Nanobody variants against a Methylobacillus Beta/Gamma crystallin

The target is Beta/Gamma crystallin from Methylobacillus.

Target sequence, possibly a single domain of the protein: MKWFAMALSTWLLVFASVASASPYADKQVFEEDARQGILKEQSSRDHFQFRGLIVTEFDDSLNLCGEMNKSDEPEWTRFIKVFDKGTERFELVWIEPGDAASEVEDFKKDQFGSYWDRRCSSLR

Starting nanobody binder, numbered sequentially along the chain: QLQLVESGGGLVQAGGSMRLSCAASGTISDYTMGWHRQAPGKQRELVAKIFDDLIYYDDSVKGRFTISRDNTKNTVYLQMNSLKVEDTAVYYCAAEPAFNSELTYWGQGTQVTVSS

Predicted structure:
């Protein structure tokens, strides 16, 4: 019977397709997991502060937006930590590039601005 | 997993025009889409890239090449005008997911040959 192997594949696909809703019903749990994810990506020698944290939804993602600072630096830098609901995974943190004296680096900074406007801009 | 397929390459006389297309297998609105080229014996180089309304051109193509995108068709274009022999290369479409992303997706390339 040609179709008995496809029946096994169909059963596996059905079980795989029952995957579902975001694991983050509680925004406080999301914020904590997002912050811990950011810290895991950084050097263990560095200490970071966070401020201005907001949780947003955009398209099929949850985002933690805010500013971060290494303790011994004067500048606060914007960041976005994205959780993709479809893959159920965090992306690496998106950190706003510093100023640079090149057209390519200006493009990257402007690009971060566009991501920020899409995902993090709520009416202030 | 995004797949990219270039088309539109071929042979053209110097001073001529050609339009390349890059069809993507999925939504491209959150990618930086770009064109790179590799001439024989040279390293691959960035030609142009687009994200939203942000556009970058290499100095060697400014004023001659125009990048554009159609998000409803998941397609990026490169209009090449005033072609020169030094534009001869394999042209590659690229998609960079979010800035800081781990992975750039590449097409297989399309040959552009500019004859004098």
């Amino acid at each position: 019977m040609k179709w008995f192997a496809m029946a096994l594949s169909t059963w596996l696909l059905v079980f795989a397709s029952v995957a579902s809703a975001s694991p983050y019903a509680d925004k406080q749990v999301f914020e904590e997991d997002a912050r811990q994810g950011i810290l895991k990506e950084q050097s263990s020698r560095d200490h970071f502060q966070f401020r201005g944290l907001i949780v947003t939804e955009f398209d099929d993602s949850l985002n933690l937006c805010g500013e971060m600072n290494k303790s011994d630096e004067p500048e606060w830098t914007r960041f976005i930590k994205v959780f993709d609901k479809g893959t159920e995974r965090f992306e690496l943190v998106w950190i706003e590039p510093g100023d640079a004296a090149s057209e390519v680096e200006d493009f990257k900074k402007d690009q971060f601005g566009s991501y920020w406007d899409r995902r993090c801009s709520s009416l202030r | 997993q995004l797949q990219l397929v270039e088309s539109g390459g071929g042979l053209v006389q110097a001073g001529g025009s050609m339009r390349l297309s890059c069809a993507a297998s999925g939504t491209i609105s959150d990618y930086t889409m770009g064109w790179h080229r590799q001439a024989p014996g040279k390293q691959r180089e960035l030609v142009a890239k687009i994200f939203d309304d942000l556009i970058y051109y290499d100095d060697s193509v400014k004023g001659r090449f125009t990048i554009s995108r159609d998000n409803t068709k998941n397609t990026v274009y490169l209009q090449m005008n005033s072609l020169k022999v030094e534009d001869t290369a394999v042209y590659y479409c690229a998609a960079e997911p979010a800035f800081n992303s781990e992975l750039t997706y590449w097409g297989q390339g399309t040959q552009v040959t500019v004859s004098s």

Every structure and outcome described here comes from computational prediction rather than measurement.

What does T32D do? Thr32, in the binder's CDR1 loop, rests against Phe107 and hydrogen-bonds to Gln111, both in a helical stretch of the target.

Result: Predicted affinity falls, and the starting design remains the parent sequence, the best so far and the one each new edit is made on. The model cannot place the mutant on the target with confidence. Aspartate lacks threonine's methyl group and brings a negative charge, which is probably costly beside an aromatic ring.

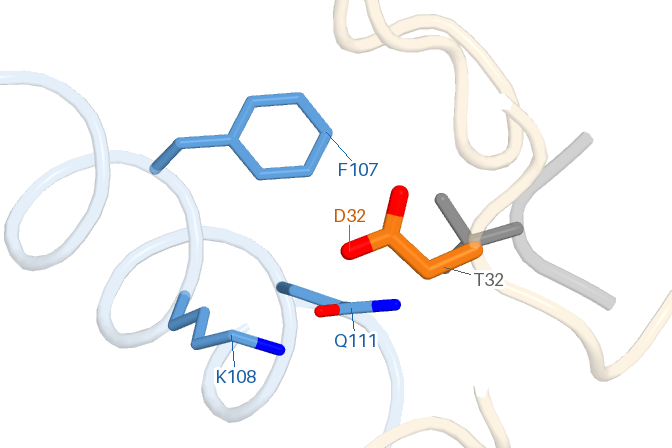
T32D with target Phe107, Lys108 and Gln111, showing the old side chain in gray, the new one in orange and target residues in blue. Only one of the repeated predictions is pictured each time, with dashes for its possible hydrogen bonds; the discussion ignores those that don't recur across predictions.

How does F99V fare? The ring of Phe99, in the binder's CDR3, lies against target Gln111.

Result: The mutant is less likely to bind, by the model, and Phe99 stays. No reliable complex emerges. Valine is still hydrophobic, so the loss suggests that this position needs the reach or the broad face of a ring.

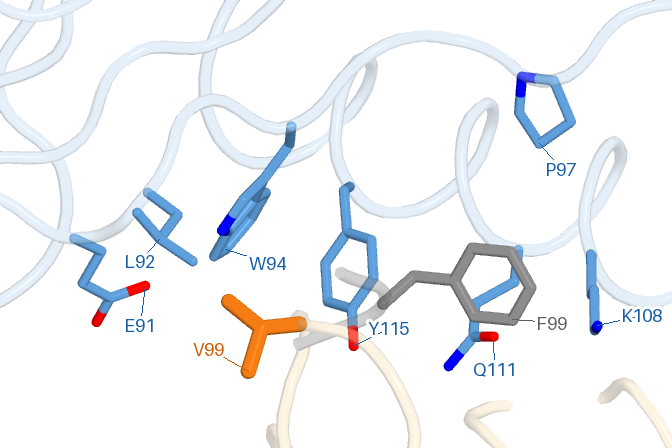
F99V laid onto the parent's pose, with target Glu91, Leu92, Trp94, Pro97, Lys108, Gln111 and Tyr115.

What follows from F51L? Phe51, in the binder's CDR2, sits against target Phe107, Gln111 and Tyr115, which occupy successive helical turns.

Result: Predicted affinity is about the same, and the edit is not carried forward. Leu51 keeps Gln111 and Tyr115 but loses Phe107. Elsewhere, binder Thr32 gains a hydrogen bond to target Tyr115, and binder Leu54 loses contact with target Gln111. A sizeable aliphatic side chain seems able to do much of the ring's work.

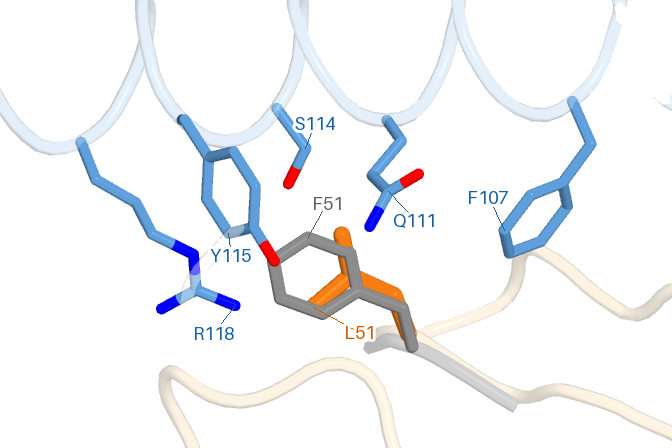
F51L with target Phe107, Gln111, Ser114, Tyr115 and Arg118.

What happens with S29Q? Ser29, in the binder's CDR1, only grazes target Arg118.

Result: By the model, the mutant is about as likely to bind as the parent sequence, which is retained. Gln29 also just brushes Arg118, so the longer polar side chain appears to find nothing new to hold.

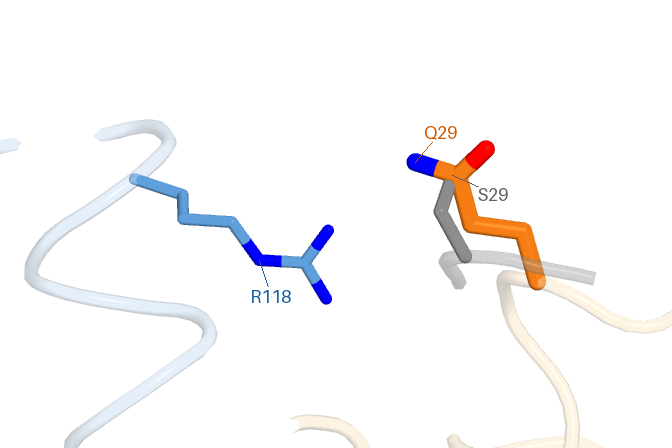
S29Q with target Arg118.

What is the effect of L54F? Leu54, in the binder's CDR2, nestles against target Phe107, Asp110 and Gln111.

Result: The edit makes binding less likely, by the model, and is dropped. There is no trustworthy arrangement of the two chains to inspect. One plausible reason is that a rigid benzyl group needs more room than the helix surface leaves here.

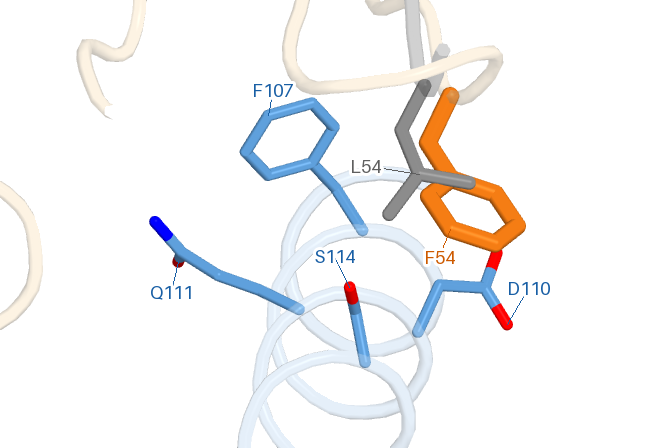
L54F with target Phe107, Asp110, Gln111 and Ser114.

What about F99Q, which puts an amide in place of the binder's CDR3 ring that leans on target Gln111?

Result: Predicted affinity falls, so the parent sequence keeps Phe99. The mutant's position on the target is uncertain. Glutamine offers length and valine offers hydrophobicity, yet neither substitutes, which points to a need for a large nonpolar side chain, perhaps specifically an aromatic one.

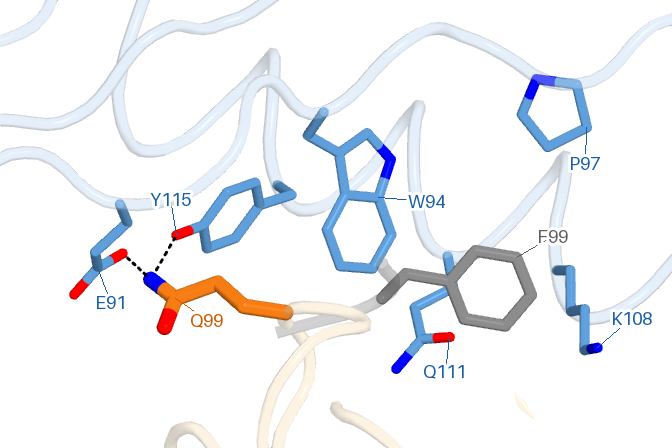
F99Q with target Glu91, Trp94, Pro97, Lys108, Gln111 and Tyr115.

How does the binder respond to F51N? The edit puts a small polar group where Phe51 meets target Phe107, Gln111 and Tyr115.

Result: This mutant is less likely to bind, by the model, and is set aside. It yields no dependable binding geometry. Since leucine is tolerated and the similarly shaped asparagine is not, nonpolar surface is probably what matters between these target aromatics.

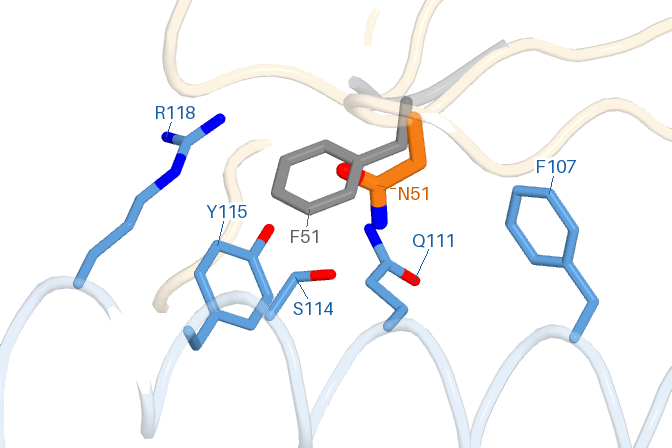
F51N laid onto the parent's pose, with target Phe107, Gln111, Ser114, Tyr115 and Arg118.

What comes of S29H, which places an imidazole ring where binder Ser29 lightly touches target Arg118?

Result: Predicted affinity holds roughly level, and Ser29 stays. His29 makes the same glancing contact with Arg118. Like glutamine, it seems to fit at the rim of the interface without contributing much.

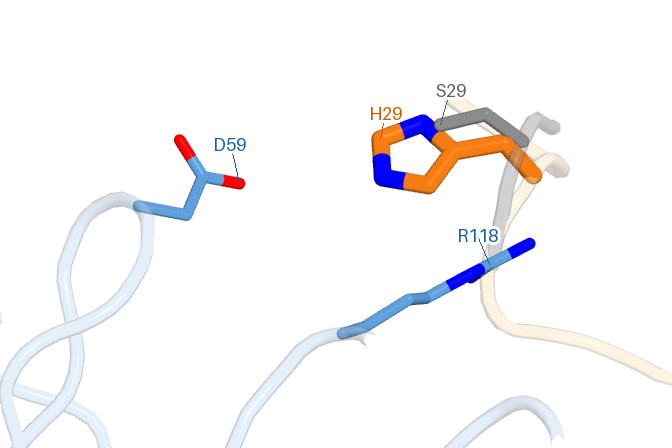
S29H with target Asp59 and Arg118.

How does T32M compare with the parent sequence? A long, uncharged side chain replaces binder Thr32, which touches target Phe107 and hydrogen-bonds to Gln111.

Result: The model makes the mutant less likely to bind, and the edit is discarded. It gives no convincing complex. Methionine lacks the hydroxyl and takes more space. Taken with aspartate, this suggests that the site suits something small, neutral and able to hydrogen-bond.

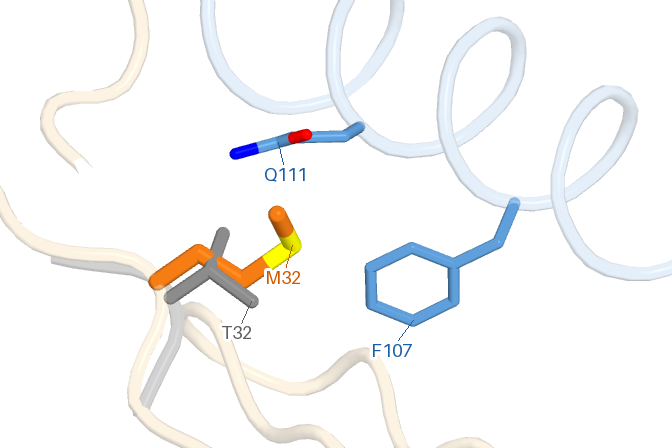
T32M with target Phe107 and Gln111.

What does L54V do? It shortens the binder side chain that lies against target Phe107, Asp110 and Gln111.

Result: Predicted affinity rises, and this mutant becomes the parent sequence. Val54 still meets Phe107 and Asp110 but no longer Gln111, and binder Tyr56 loses its contact with target Phe107. Lost contacts do not by themselves explain a gain. A compact side chain may let CDR2 settle more comfortably on the helix, which would also fit the result for phenylalanine.

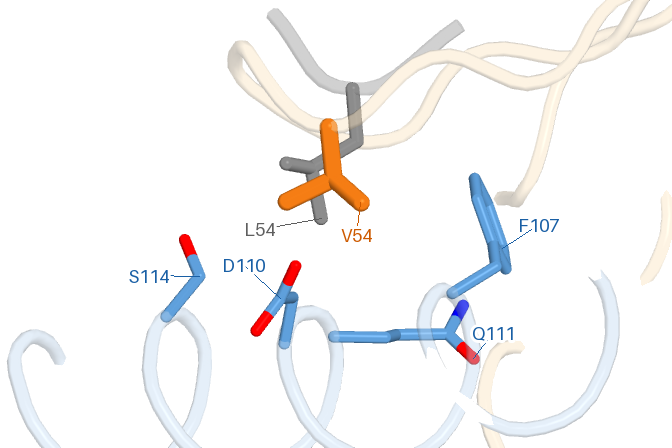
L54V with target Phe107, Asp110, Gln111 and Ser114.

What is the effect of S29R? In the current parent sequence, binder Ser29 has a backbone hydrogen bond with target Arg118.

Result: There is little change in predicted affinity, and the edit is not kept. Arg29 forms a salt bridge with target Asp59 and lies along Arg118, which also brings like charges together. The attraction and the repulsion may roughly cancel.

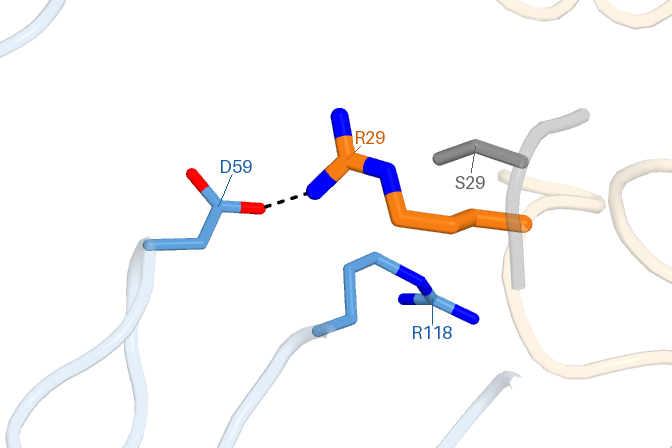
S29R with target Asp59 and Arg118.

How does S29M fare? It gives the binder a flexible, nonpolar side chain where Ser29 has that backbone hydrogen bond with target Arg118.

Result: The mutant is more likely to bind, by the model, so S29M joins L54V in the parent sequence. Met29 rests against target Phe58 and Arg118. It probably helps by covering nonpolar surface that glutamine and histidine do not engage, without the charge conflict of arginine.

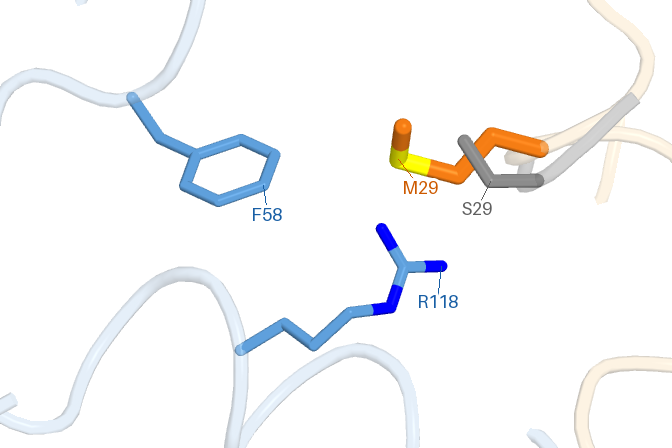
S29M with target Phe58 and Arg118.

What happens with V54F? Binder Val54 contacts target Phe107 and Asp110, and the ring now enters a sequence carrying Met29.

Result: Predicted affinity falls sharply, and Val54 stays. The model finds no credible placement for the mutant. With valine ahead of leucine and phenylalanine behind both, limited space is the likeliest explanation.

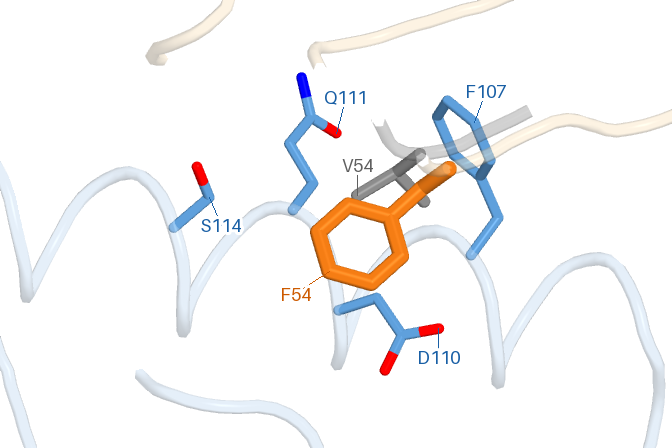
V54F with target Phe107, Asp110, Gln111 and Ser114.

What does T32D do alongside Met29 and Val54? Binder Thr32 still lies against target Phe107 and hydrogen-bonds to Gln111.

Result: By the model, the mutant is far less likely to bind, and the parent sequence stands. Again the complex is too uncertain for contacts to be read. The edits elsewhere apparently cannot offset the cost of putting a carboxylate beside Phe107.

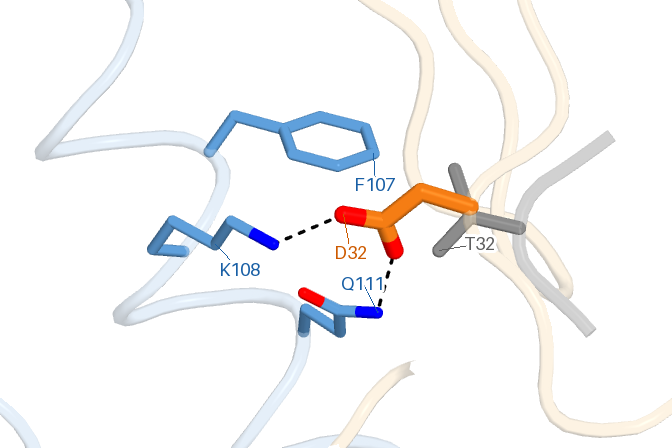
T32D with target Phe107, Lys108 and Gln111.

What follows from P97S? Pro97, in the binder's CDR3, has no consistent contact with the target.

Result: Predicted affinity rises, and P97S is carried forward. Ser97 has no consistent target contact either. The only new feature is that binder Asp30 comes near the like-charged target Asp60, so the contacts do not explain the gain. Removing proline's backbone constraint may let CDR3 take a more suitable shape, but that is conjecture.

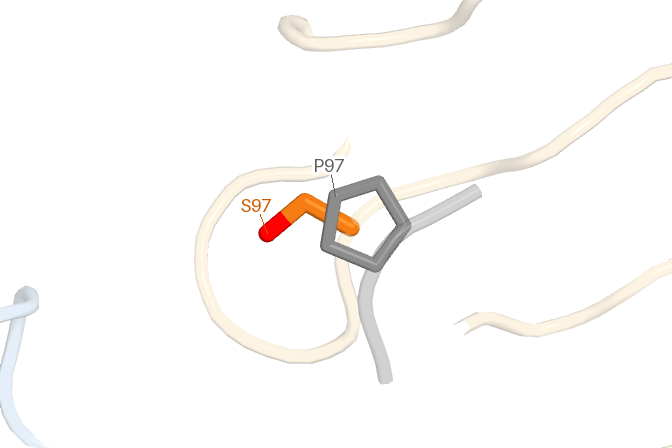
P97S, with no target residue near enough to be drawn.

What comes of A98P? Ala98, in the binder's CDR3, touches target Trp94 in the current parent sequence.

Result: Binding becomes more likely, by the model, and the edit is kept. Pro98 sits against the same Trp94, which lies in a target loop. Proline rings often stack well on tryptophan, and the stiffer backbone may also steady CDR3, though the unchanged contact partner establishes neither explanation.

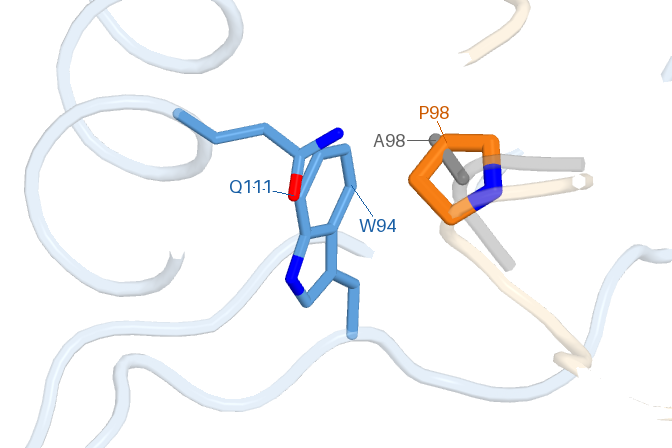
A98P with target Trp94 and Gln111.

The best design overall carries S29M, L54V, P97S and A98P. By the model it is far more likely to bind than the starting design, and its interface is predicted with confidence.

Final sequence: QLQLVESGGGLVQAGGSMRLSCAASGTIMDYTMGWHRQAPGKQRELVAKIFDDVIYYDDSVKGRFTISRDNTKNTVYLQMNSLKVEDTAVYYCAAESPFNSELTYWGQGTQVTVSS

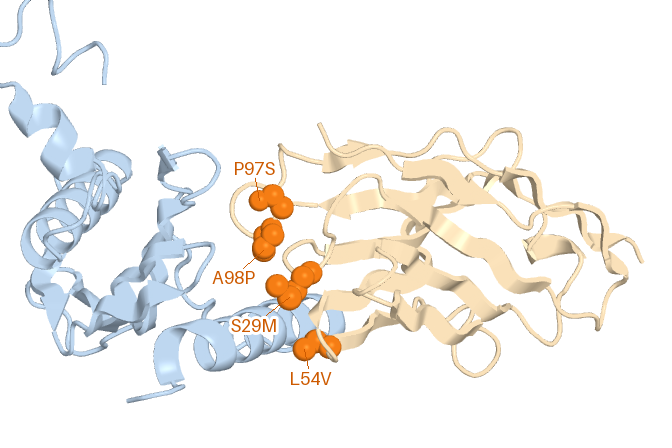
The whole final complex, with the target in pale blue, the binder in pale orange and the side chains that differ from the start as orange spheres.

The predictions favor a binder that covers the target's helical face from Glu103 to Arg119 with closely fitted side chains. At binder position 32 they favor threonine, which touches target Phe107 and hydrogen-bonds to Gln111. Position 54 suits a compact valine against target Phe107 and Asp110. Position 51 calls for a sizeable hydrophobic group: phenylalanine meets target Trp94, Gln111 and Tyr115 in the final complex, and leucine does about as well in the starting design.

In CDR3, the predictions favor serine over proline at 97, proline at 98 against target Trp94, and phenylalanine at 99, which in the final complex reaches target Val82, Glu91, Trp94 and Tyr115. Binder position 29 tolerates varied side chains, with methionine preferred, although its contacts with target Phe58 and Arg118 are not among those seen in the final complex.

Other binder residues contribute modelled contacts but are never edited, so their importance is untested. Asp30 forms salt bridges with target Arg118 and Arg119, Asp52 pairs with target Arg118 and hydrogen-bonds to Ser114, and framework Lys62 pairs with target Glu103. Binder Lys49 and Tyr56 help cover target Phe107, and binder Asn100 touches target Leu92.

The binder choices that the predictions advise against are aspartate or methionine at 32, a small polar residue such as asparagine at 51, a bulky ring at 54, and valine or glutamine in place of the ring at 99.